The target was a response regulator receiver protein from the Terrabacteria group.

Target sequence: MLVPNHSPLILVVEDAPDNQVLVEQVFQDSGYQVTCIQDGQAALDWLETNHPNLILLDLSLPEIDGWEVARQLKASDRTAQIPIIAVTAHAMKGDKESAIASGCDDYLTKPLDIDLLEACVKLWLDKQWEEDS

Starting antibody Fv, with its heavy and light chains each numbered sequentially: VH: QVQLQESGAELMKPGASVKLSCKTSGYTFRFYDIEWLKQRPGHGLEWVGEIRELIGIAKYNEKFKGRATFTADTSSNMAYMQLSSLTTEDSAIYYCARGDFRPGELTKYWGQGTSVTVSS VL: DIVMTQSPSSLSVSAGEKVTLSCKSSQSLDSDYPDGGGLAWYQQKPGQAPKLLIYGTSKRASGVPDRFTGSGSGTDFTLTISSVQAEDLAVYYCQNRYGDPETFGAGTKLELK

Predicted complex (target, then binder):
């Protein structure tokens, strides 16, 4: 029997406290470690000394364009391989293509369906695991 | 050696339902979307929709919503499209294609197409 | 739906000629983001599935020869084949990837004289 890897660490970049609490509870109940940061620049600063397994990035951040956060992370060799799941306000025309253009690996729409959120995160963590093996 | 193998041609009556299959190989099925497209002679291509089975999302072109249903079976690497209430306008070649979120990989791998003919 | 209009509907050329295919959208496909991911071009040969040639308006897909060049912005887009070869005989489709749903043009058939 394989010993489970260390619990995956998820960085959540979300400015609304109630959403942070919800996402933290869901991921902790799934056995993940979670760090929530409200500010895109603070997330970038945190990433200078920390390496999460996945980033959940709200693209509607009030103070920094979430698209710009994604572009910066994908431009750096140190962080470019970390999966970024964009969270968008609407499944409108162009949302998928806009997430692609910023360098995000996937996207989810608000309001977040807990089951879809869990499935999407698991997909990308499993994908990283198989690629690293 | 990514391959998508579609089911054979279908001859249907108006009002019937048809279920088309798409068998995949050469990659990890659950990591990719399956897109469905329709091609009528002289009309080009129409996107019917897509399914991401592992996360339970299916998205349909509104023209087909309510008539098209996508399913998938990860254990057999099969994707399916069911189209109901057929009319002669549904006569077309239907393609499945592997969807990838990343640029340059979008719809690179296609099935060979399944011909559906609807006639009275 | 965004309507994609291709012209001409067919075109007959000699090998080695430069051709330009037109695609016009009913709405702007411009994006605030650098890659503007909204416009693709496909080649379809008889009896085959479509093959992706160009994405993001101007980026060649892997393995696509340099003679294929995509360009344009707003509502007006072109695919240029700088020196047509016999293997380029096909129907060419443009696709709007910006809208929901994604939509295709009716195609331009390229024939060799």
């Amino acid at each position: 029997m394989l010993v489970p890897n260390h619990s995956p660490l998820i960085l959540v970049v979300e400015d609304a406290p109630d959403n942070q609490v919800l996402v933290e509870q869901v991921f902790q109940d799934s056995g993940y470690q979670v760090t929530c940061i409200q500010d895109g620049q603070a997330a970038l600063d945190w990433l200078e000394t920390n390496h999460p397994n996945l980033i959940l990035l709200d693209l509607s951040l009030p103070e920094i364009d979430g698209w710009e956060v994604a572009r910066q992370l994908k431009a750096s060799d140190r962080t470019a391989q970390i999966p970024i799941i964009a969270v968008t306000a609407h499944a409108m025309k162009g949302d998928k293509e806009s997430a692609i253009a910023s360098g995000c690996d996937d996207y989810l729409t608000k309001p977040l369906d807990i089951d879809l959120l869990e499935a999407c995160v698991k997909l990308w963590l499993d994908k990283q695991w198989e690629e690293d093996s | 050696q990514v391959q998508l193998q579609e089911s054979g041609a279908e001859l249907m009556k108006p009002g019937a339902s048809v279920k088309l299959s798409c068998k995949t190989s050469g990659y990890t099925f659950r990591f990719y979307d399956i897109e469905w497209l329709k091609q009528r002679p002289g009309h080009g291509l129409e996107w019917v929709g897509e399914i991401r089975e592992l996360i339970g999302i299916a998205k349909y072109n509104e023209k087909f919503k309510g008539r098209a249903t996508f399913t998938a079976d990860t254990s057999s690497n099969m994707a399916y499209m069911q189209l109901s209430s057929l009319t002669t306008e549904d006569s077309a070649i239907y393609y499945c294609a592997r969807g990838d979120f990343r640029p340059g990989e979008l719809t690179k791998y296609w099935g060979q197409g399944t011909s559906v003919t609807v006639s009275s | 739906d965004i309507v994609m209009t291709q012209s001409p509907s067919s075109l007959s050329v000699s090998a080695g000629e430069k051709v330009t295919l037109s695609c016009k959208s009913s709405q702007s496909l411009d994006s605030d983001y650098p890659d503007g991911g909204g416009l693709a071009w496909y080649q379809q040969k008889p009896g085959q599935a479509p093959k992706l040639l160009i994405y993001g308006t101007s980026k060649r897909a892997s393995g696509v020869p340099d003679r294929f060049t995509g360009s344009g912005s707003g509502t007006d887009f072109t695919l240029t084949i700088s020196s047509v070869q016999a293997e380029d005989l096909a129907v060419y489709y443009c696709q709007n990837r910006y809208g929901d749903p994604e939509t295709f043009g009716a195609g331009t058939k390229l024939e060799l004289k």

Every structure here was computed, and every effect came from comparing predicted complexes rather than from measurement.

## Round 1: light Y33P/G36E

Both mutations lay in CDR-L1. Light Y33 had hydrogen-bonded to target W67 and packed against W67, S98 and A101, while light G36 had no steady contact.

The pair was expected to enhance affinity and became the running best. Light P33 kept only the packing on W67, and light E36 grazed A101. Heavy L54 replaced heavy I55 against target A119, and light R97 no longer sat near the like-charged target K96. A stiffer loop or reduced repulsion may have helped, but neither mutation could be credited alone.

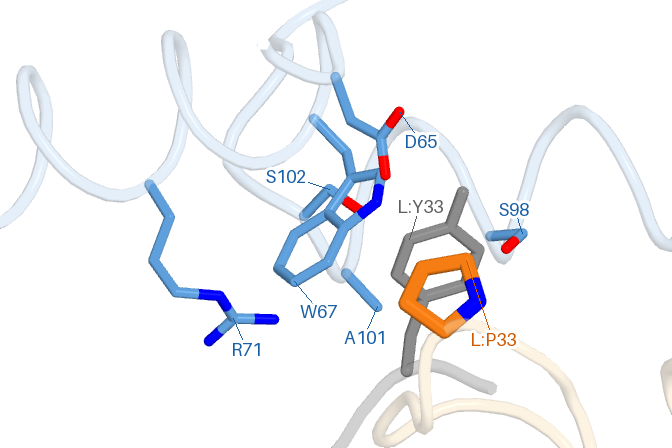
Light Y33P near target W67, S98 and A101, with the old side chain gray, the new one orange and target residues blue. In every panel, a dashed line is a polar contact in that particular model; some don't hold up in repeat predictions, and the text doesn't count them.

## Round 2: heavy R30P

Heavy R30, in CDR-H1, had formed a salt bridge with D126 on a target helix.

Proline was expected to reduce affinity sharply, and the running best stood. The variant had no reliable pose. Proline carries no charge and restricts the backbone, so it probably sacrificed the salt bridge and may also have distorted the loop.

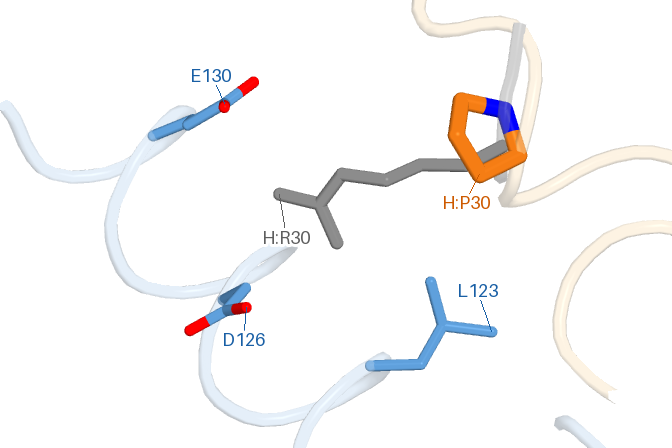
Heavy R30P, laid onto the earlier design's pose, with target L123, D126 and E130.

## Round 3: light G37R

This mutation put a long, positive side chain on a CDR-L1 glycine that had no lasting contact with the target.

Predicted affinity fell steeply, so glycine stayed. The complex could not be modelled with confidence. Glycine fits tight spaces and allows unusual backbone angles, and the loop may have needed either property.

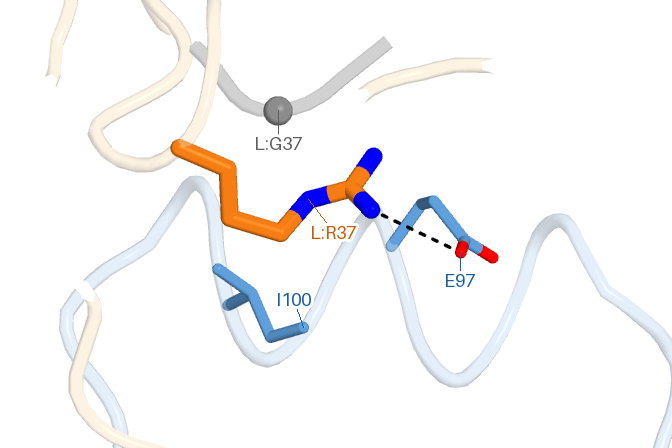
Light G37R with target E97 and I100.

## Round 4: heavy F101L

In CDR-H3, heavy F101 had rested against target K96, I100 and D106. Leucine kept the position hydrophobic but removed the ring.

The change was expected to reduce affinity and was dropped. Its new contacts were uncertain, but a smaller, branched side chain plausibly covered this surface less well than a flat ring.

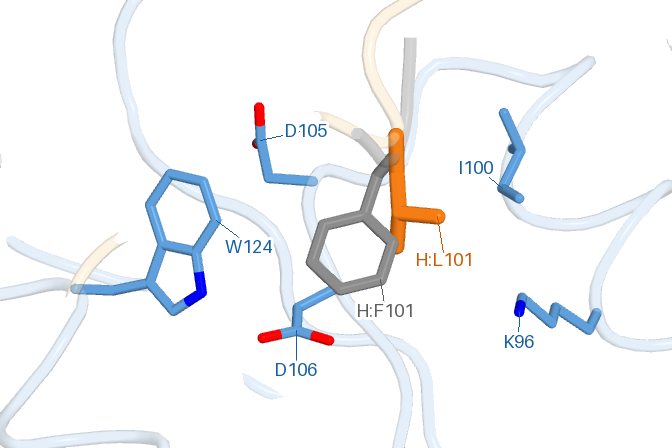
Heavy F101L among target K96, I100, D105 and D106.

## Round 5: heavy T28V/P103W

Heavy T28, in CDR-H1, had only brushed target E130, while heavy P103, in CDR-H3, had packed against target I100.

Together the mutations were expected to lower affinity, and neither was kept. No dependable pose emerged. Valine removed a hydroxyl near an acidic residue, and tryptophan replaced a compact, rigid residue with a bulky one. Either could have been responsible.

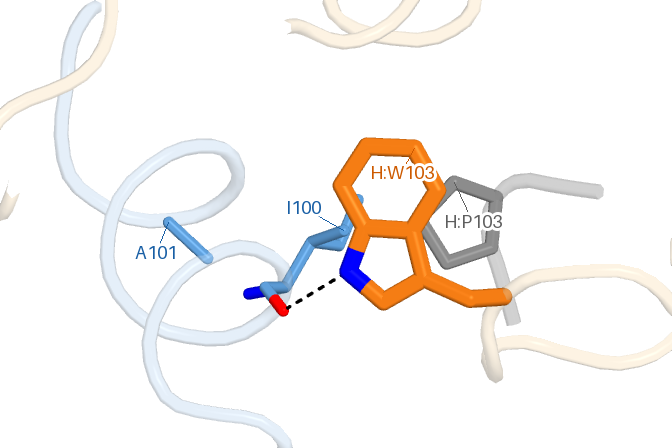
Heavy P103W beside target I100 and A101.

## Round 6: heavy F31Y

Heavy F31, in CDR-H1, had lain along target L123, D126, K127 and E130, with a backbone hydrogen bond to K127. Tyrosine added a hydroxyl to its ring.

Weaker binding was predicted, leaving the running best unchanged. The variant's placement was unclear. The ring may have fitted the helix too closely to accept an extra polar group.

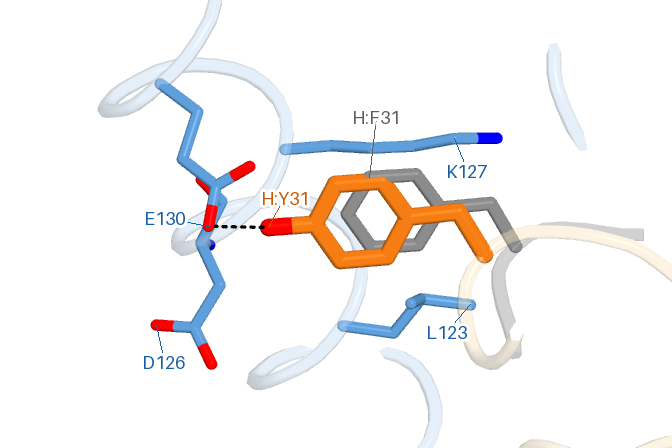
Heavy F31Y with target L123, D126, K127 and E130.

## Round 7: light R97L

Light R97, in CDR-L3, had formed a salt bridge with target E97 in the starting design, but had no steady contact in the running best.

Leucine was expected to reduce affinity, so arginine remained. With no trustworthy pose, contacts did not explain the loss. Arginine may have supported the neighboring loops or offered a looser attraction to E97.

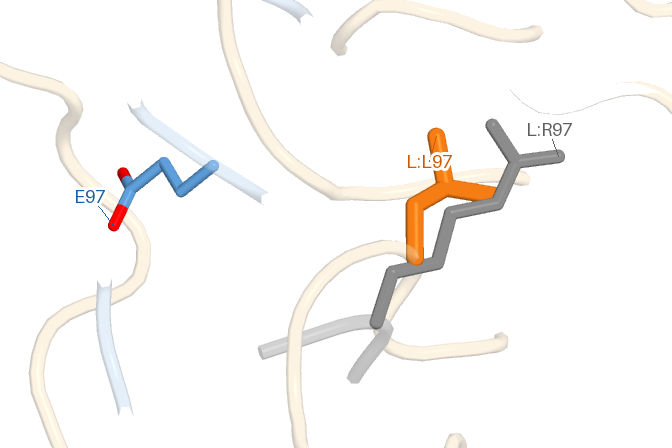
Light R97L near target E97.

## Round 8: heavy I55L

Heavy I55, in CDR-H2, had packed against target L116. Leucine has the same size but branches one carbon farther from the backbone.

This mutation was expected to enhance affinity and joined the running best. Heavy L55 lay against target A119 and C120, while heavy L54 gave up its contact with A119. Since hydrophobicity hardly changed, the gain probably came from a shape better matched to these small helical residues.

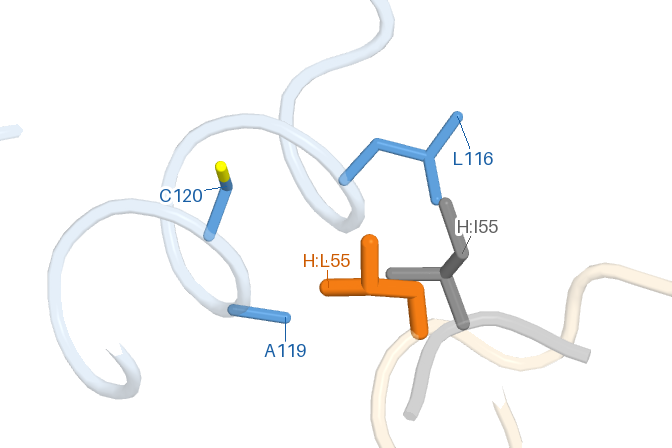
Heavy I55L beside target L116, A119 and C120.

## Round 9: heavy F101Y

In the updated running best, heavy F101 touched target A99, I100, C104, D105, D106 and Y107, a patch spanning helix, loop and strand. Tyrosine preserved the ring and added a hydroxyl at its tip.

A large loss of affinity was expected, and phenylalanine was retained. The new contacts could not be assigned. Taken with heavy F101L, the result suggested a snug site that leucine filled poorly and that offered a hydroxyl no room or no partner.

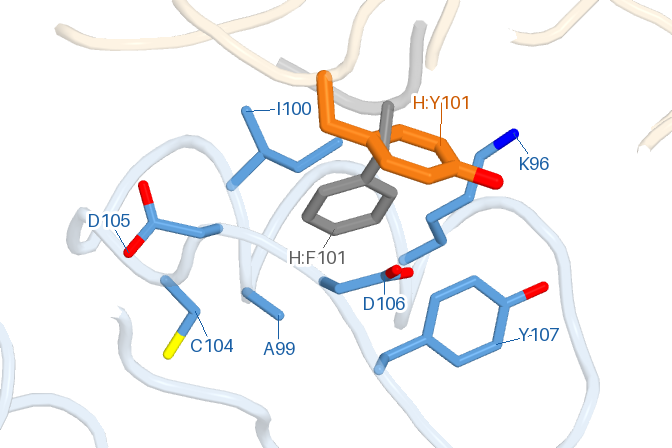
Heavy F101Y among target A99, I100, C104, D105, D106 and Y107.

## Round 10: heavy L55H/F101T

Two hydrophobic residues became more polar. Heavy L55 had contacted target A119 and C120, and heavy F101 had occupied the patch from A99 to Y107.

The combination was expected to reduce affinity greatly and was discarded. It gave no convincing pose. Loss of the phenylalanine was a likely contributor, given the earlier mutations there, but its effect could not be separated from that of the histidine.

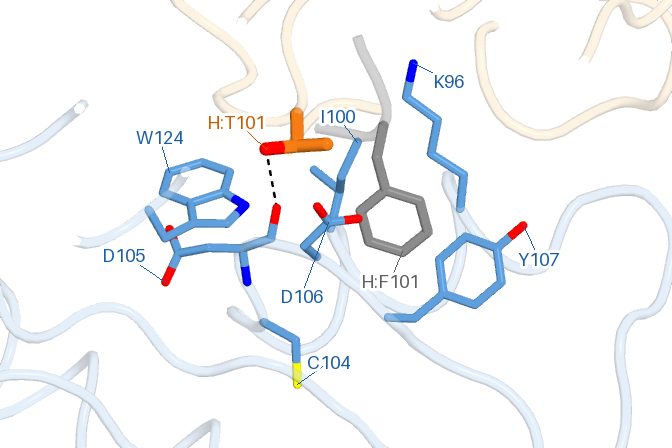
Heavy F101T with target K96, I100, C104, D106 and Y107.

## Round 11: heavy Y32Q

Heavy Y32, in CDR-H1, had made only glancing contact with target K127. Glutamine exchanged its ring for a flexible amide.

Modelled affinity dropped markedly, so tyrosine stayed. The variant could not be placed reliably, and so light a contact hardly explained the loss. The ring may instead have braced the loop that presented heavy R30 and F31.

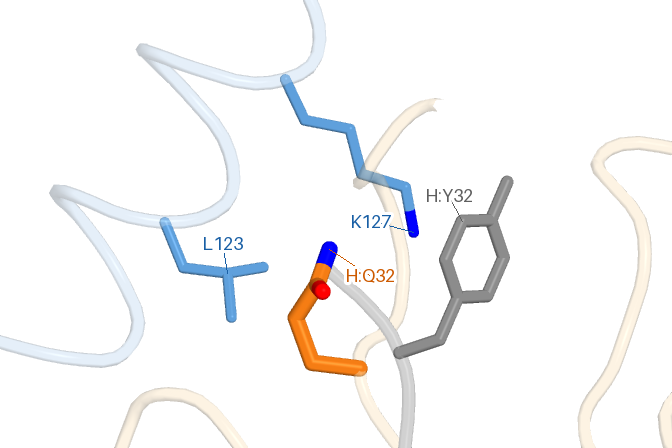
Heavy Y32Q, superimposed on the earlier design's pose, with target L123 and K127.

## Round 12: heavy R102F

Heavy R102, in CDR-H3, had packed against target D105 and W124 while lying near the positive K127. Phenylalanine put a neutral ring in its place.

The swap was expected to reduce affinity and was not carried forward. Heavy F102 still touched D105 but lost W124. Heavy Y32 gained packing on K127, whereas heavy F31 lost its backbone hydrogen bond to that residue. Arginine's reach, and perhaps its charge near D105, apparently outweighed any repulsion from K127.

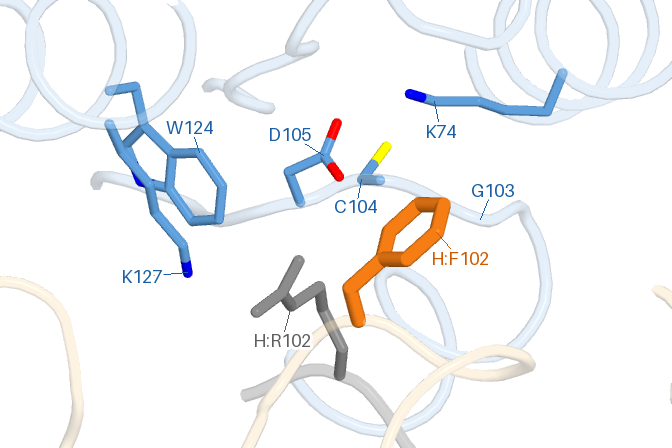
Heavy R102F near target D105, W124 and K127.

## Round 13: heavy L106R

Heavy L106, in CDR-H3, had made no consistent contact with the target. Arginine turned this hydrophobic position into a charged one.

The mutation was expected to enhance affinity greatly, and the variant became the running best. Heavy R106 had no steady target contact either, so the contacts left the gain unexplained. One possibility was that it favored a CDR-H3 conformation that presented heavy F101 and R102 well.

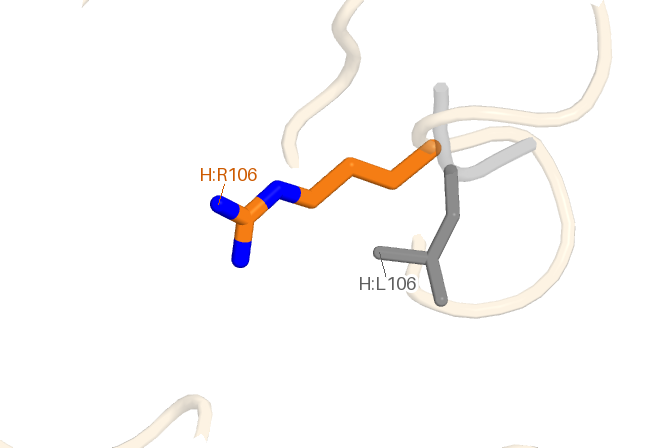
Heavy L106R, with no target residue close enough to be drawn.

## Round 14: heavy D33E

Heavy D33, in CDR-H1, had no stable partner on the target. Glutamate kept its charge and lengthened the side chain by one carbon.

Reduced affinity was expected, and aspartate remained. Heavy E33 also lacked a steady contact, so any explanation was indirect. The longer side chain may have disturbed the arrangement of the antibody's own loops.

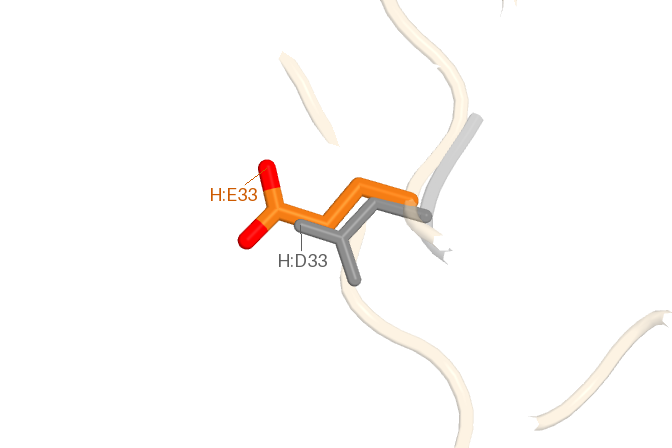
Heavy D33E, with no target residue near enough to show.

## What the target favored

The best design overall combined light Y33P/G36E with heavy I55L/L106R. It was expected to bind far more strongly than the starting design, although its modelled interface was only moderately confident.

Final sequence: VH: QVQLQESGAELMKPGASVKLSCKTSGYTFRFYDIEWLKQRPGHGLEWVGEIRELLGIAKYNEKFKGRATFTADTSSNMAYMQLSSLTTEDSAIYYCARGDFRPGERTKYWGQGTSVTVSS VL: DIVMTQSPSSLSVSAGEKVTLSCKSSQSLDSDPPDEGGLAWYQQKPGQAPKLLIYGTSKRASGVPDRFTGSGSGTDFTLTISSVQAEDLAVYYCQNRYGDPETFGAGTKLELK

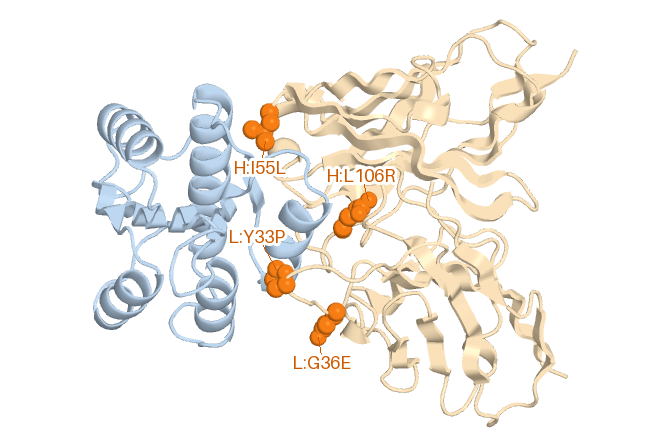
The whole final complex, with the target pale blue, the binder pale orange and side chains that differ from the start as orange spheres.

The predictions favored an interface built around two phenylalanines: heavy F101 on the target patch around I100 and C104 to Y107, and heavy F31 along the helix bearing D126, K127 and E130. Leucine suited heavy 55, which finally lay against target L116 and A119, beside heavy L54 on L123. Arginines complemented the acidic residues, with heavy R30 pairing with target D126, heavy R102 reaching D105 and W124, and the untested heavy R52 pairing with D106.

At the edge of the site, light P33 packed on target W67 and S98, though it was favored only in combination with light E36. Positions with little or no direct contact mattered too, with the predictions preferring arginine at heavy 106 and light 97, tyrosine at heavy 32, aspartate at heavy 33 and glycine at light 37.

They argued against adding a hydroxyl to either phenylalanine, shrinking heavy F101, placing proline at heavy 30 or phenylalanine at heavy 102, and introducing the heavy T28V/P103W pair.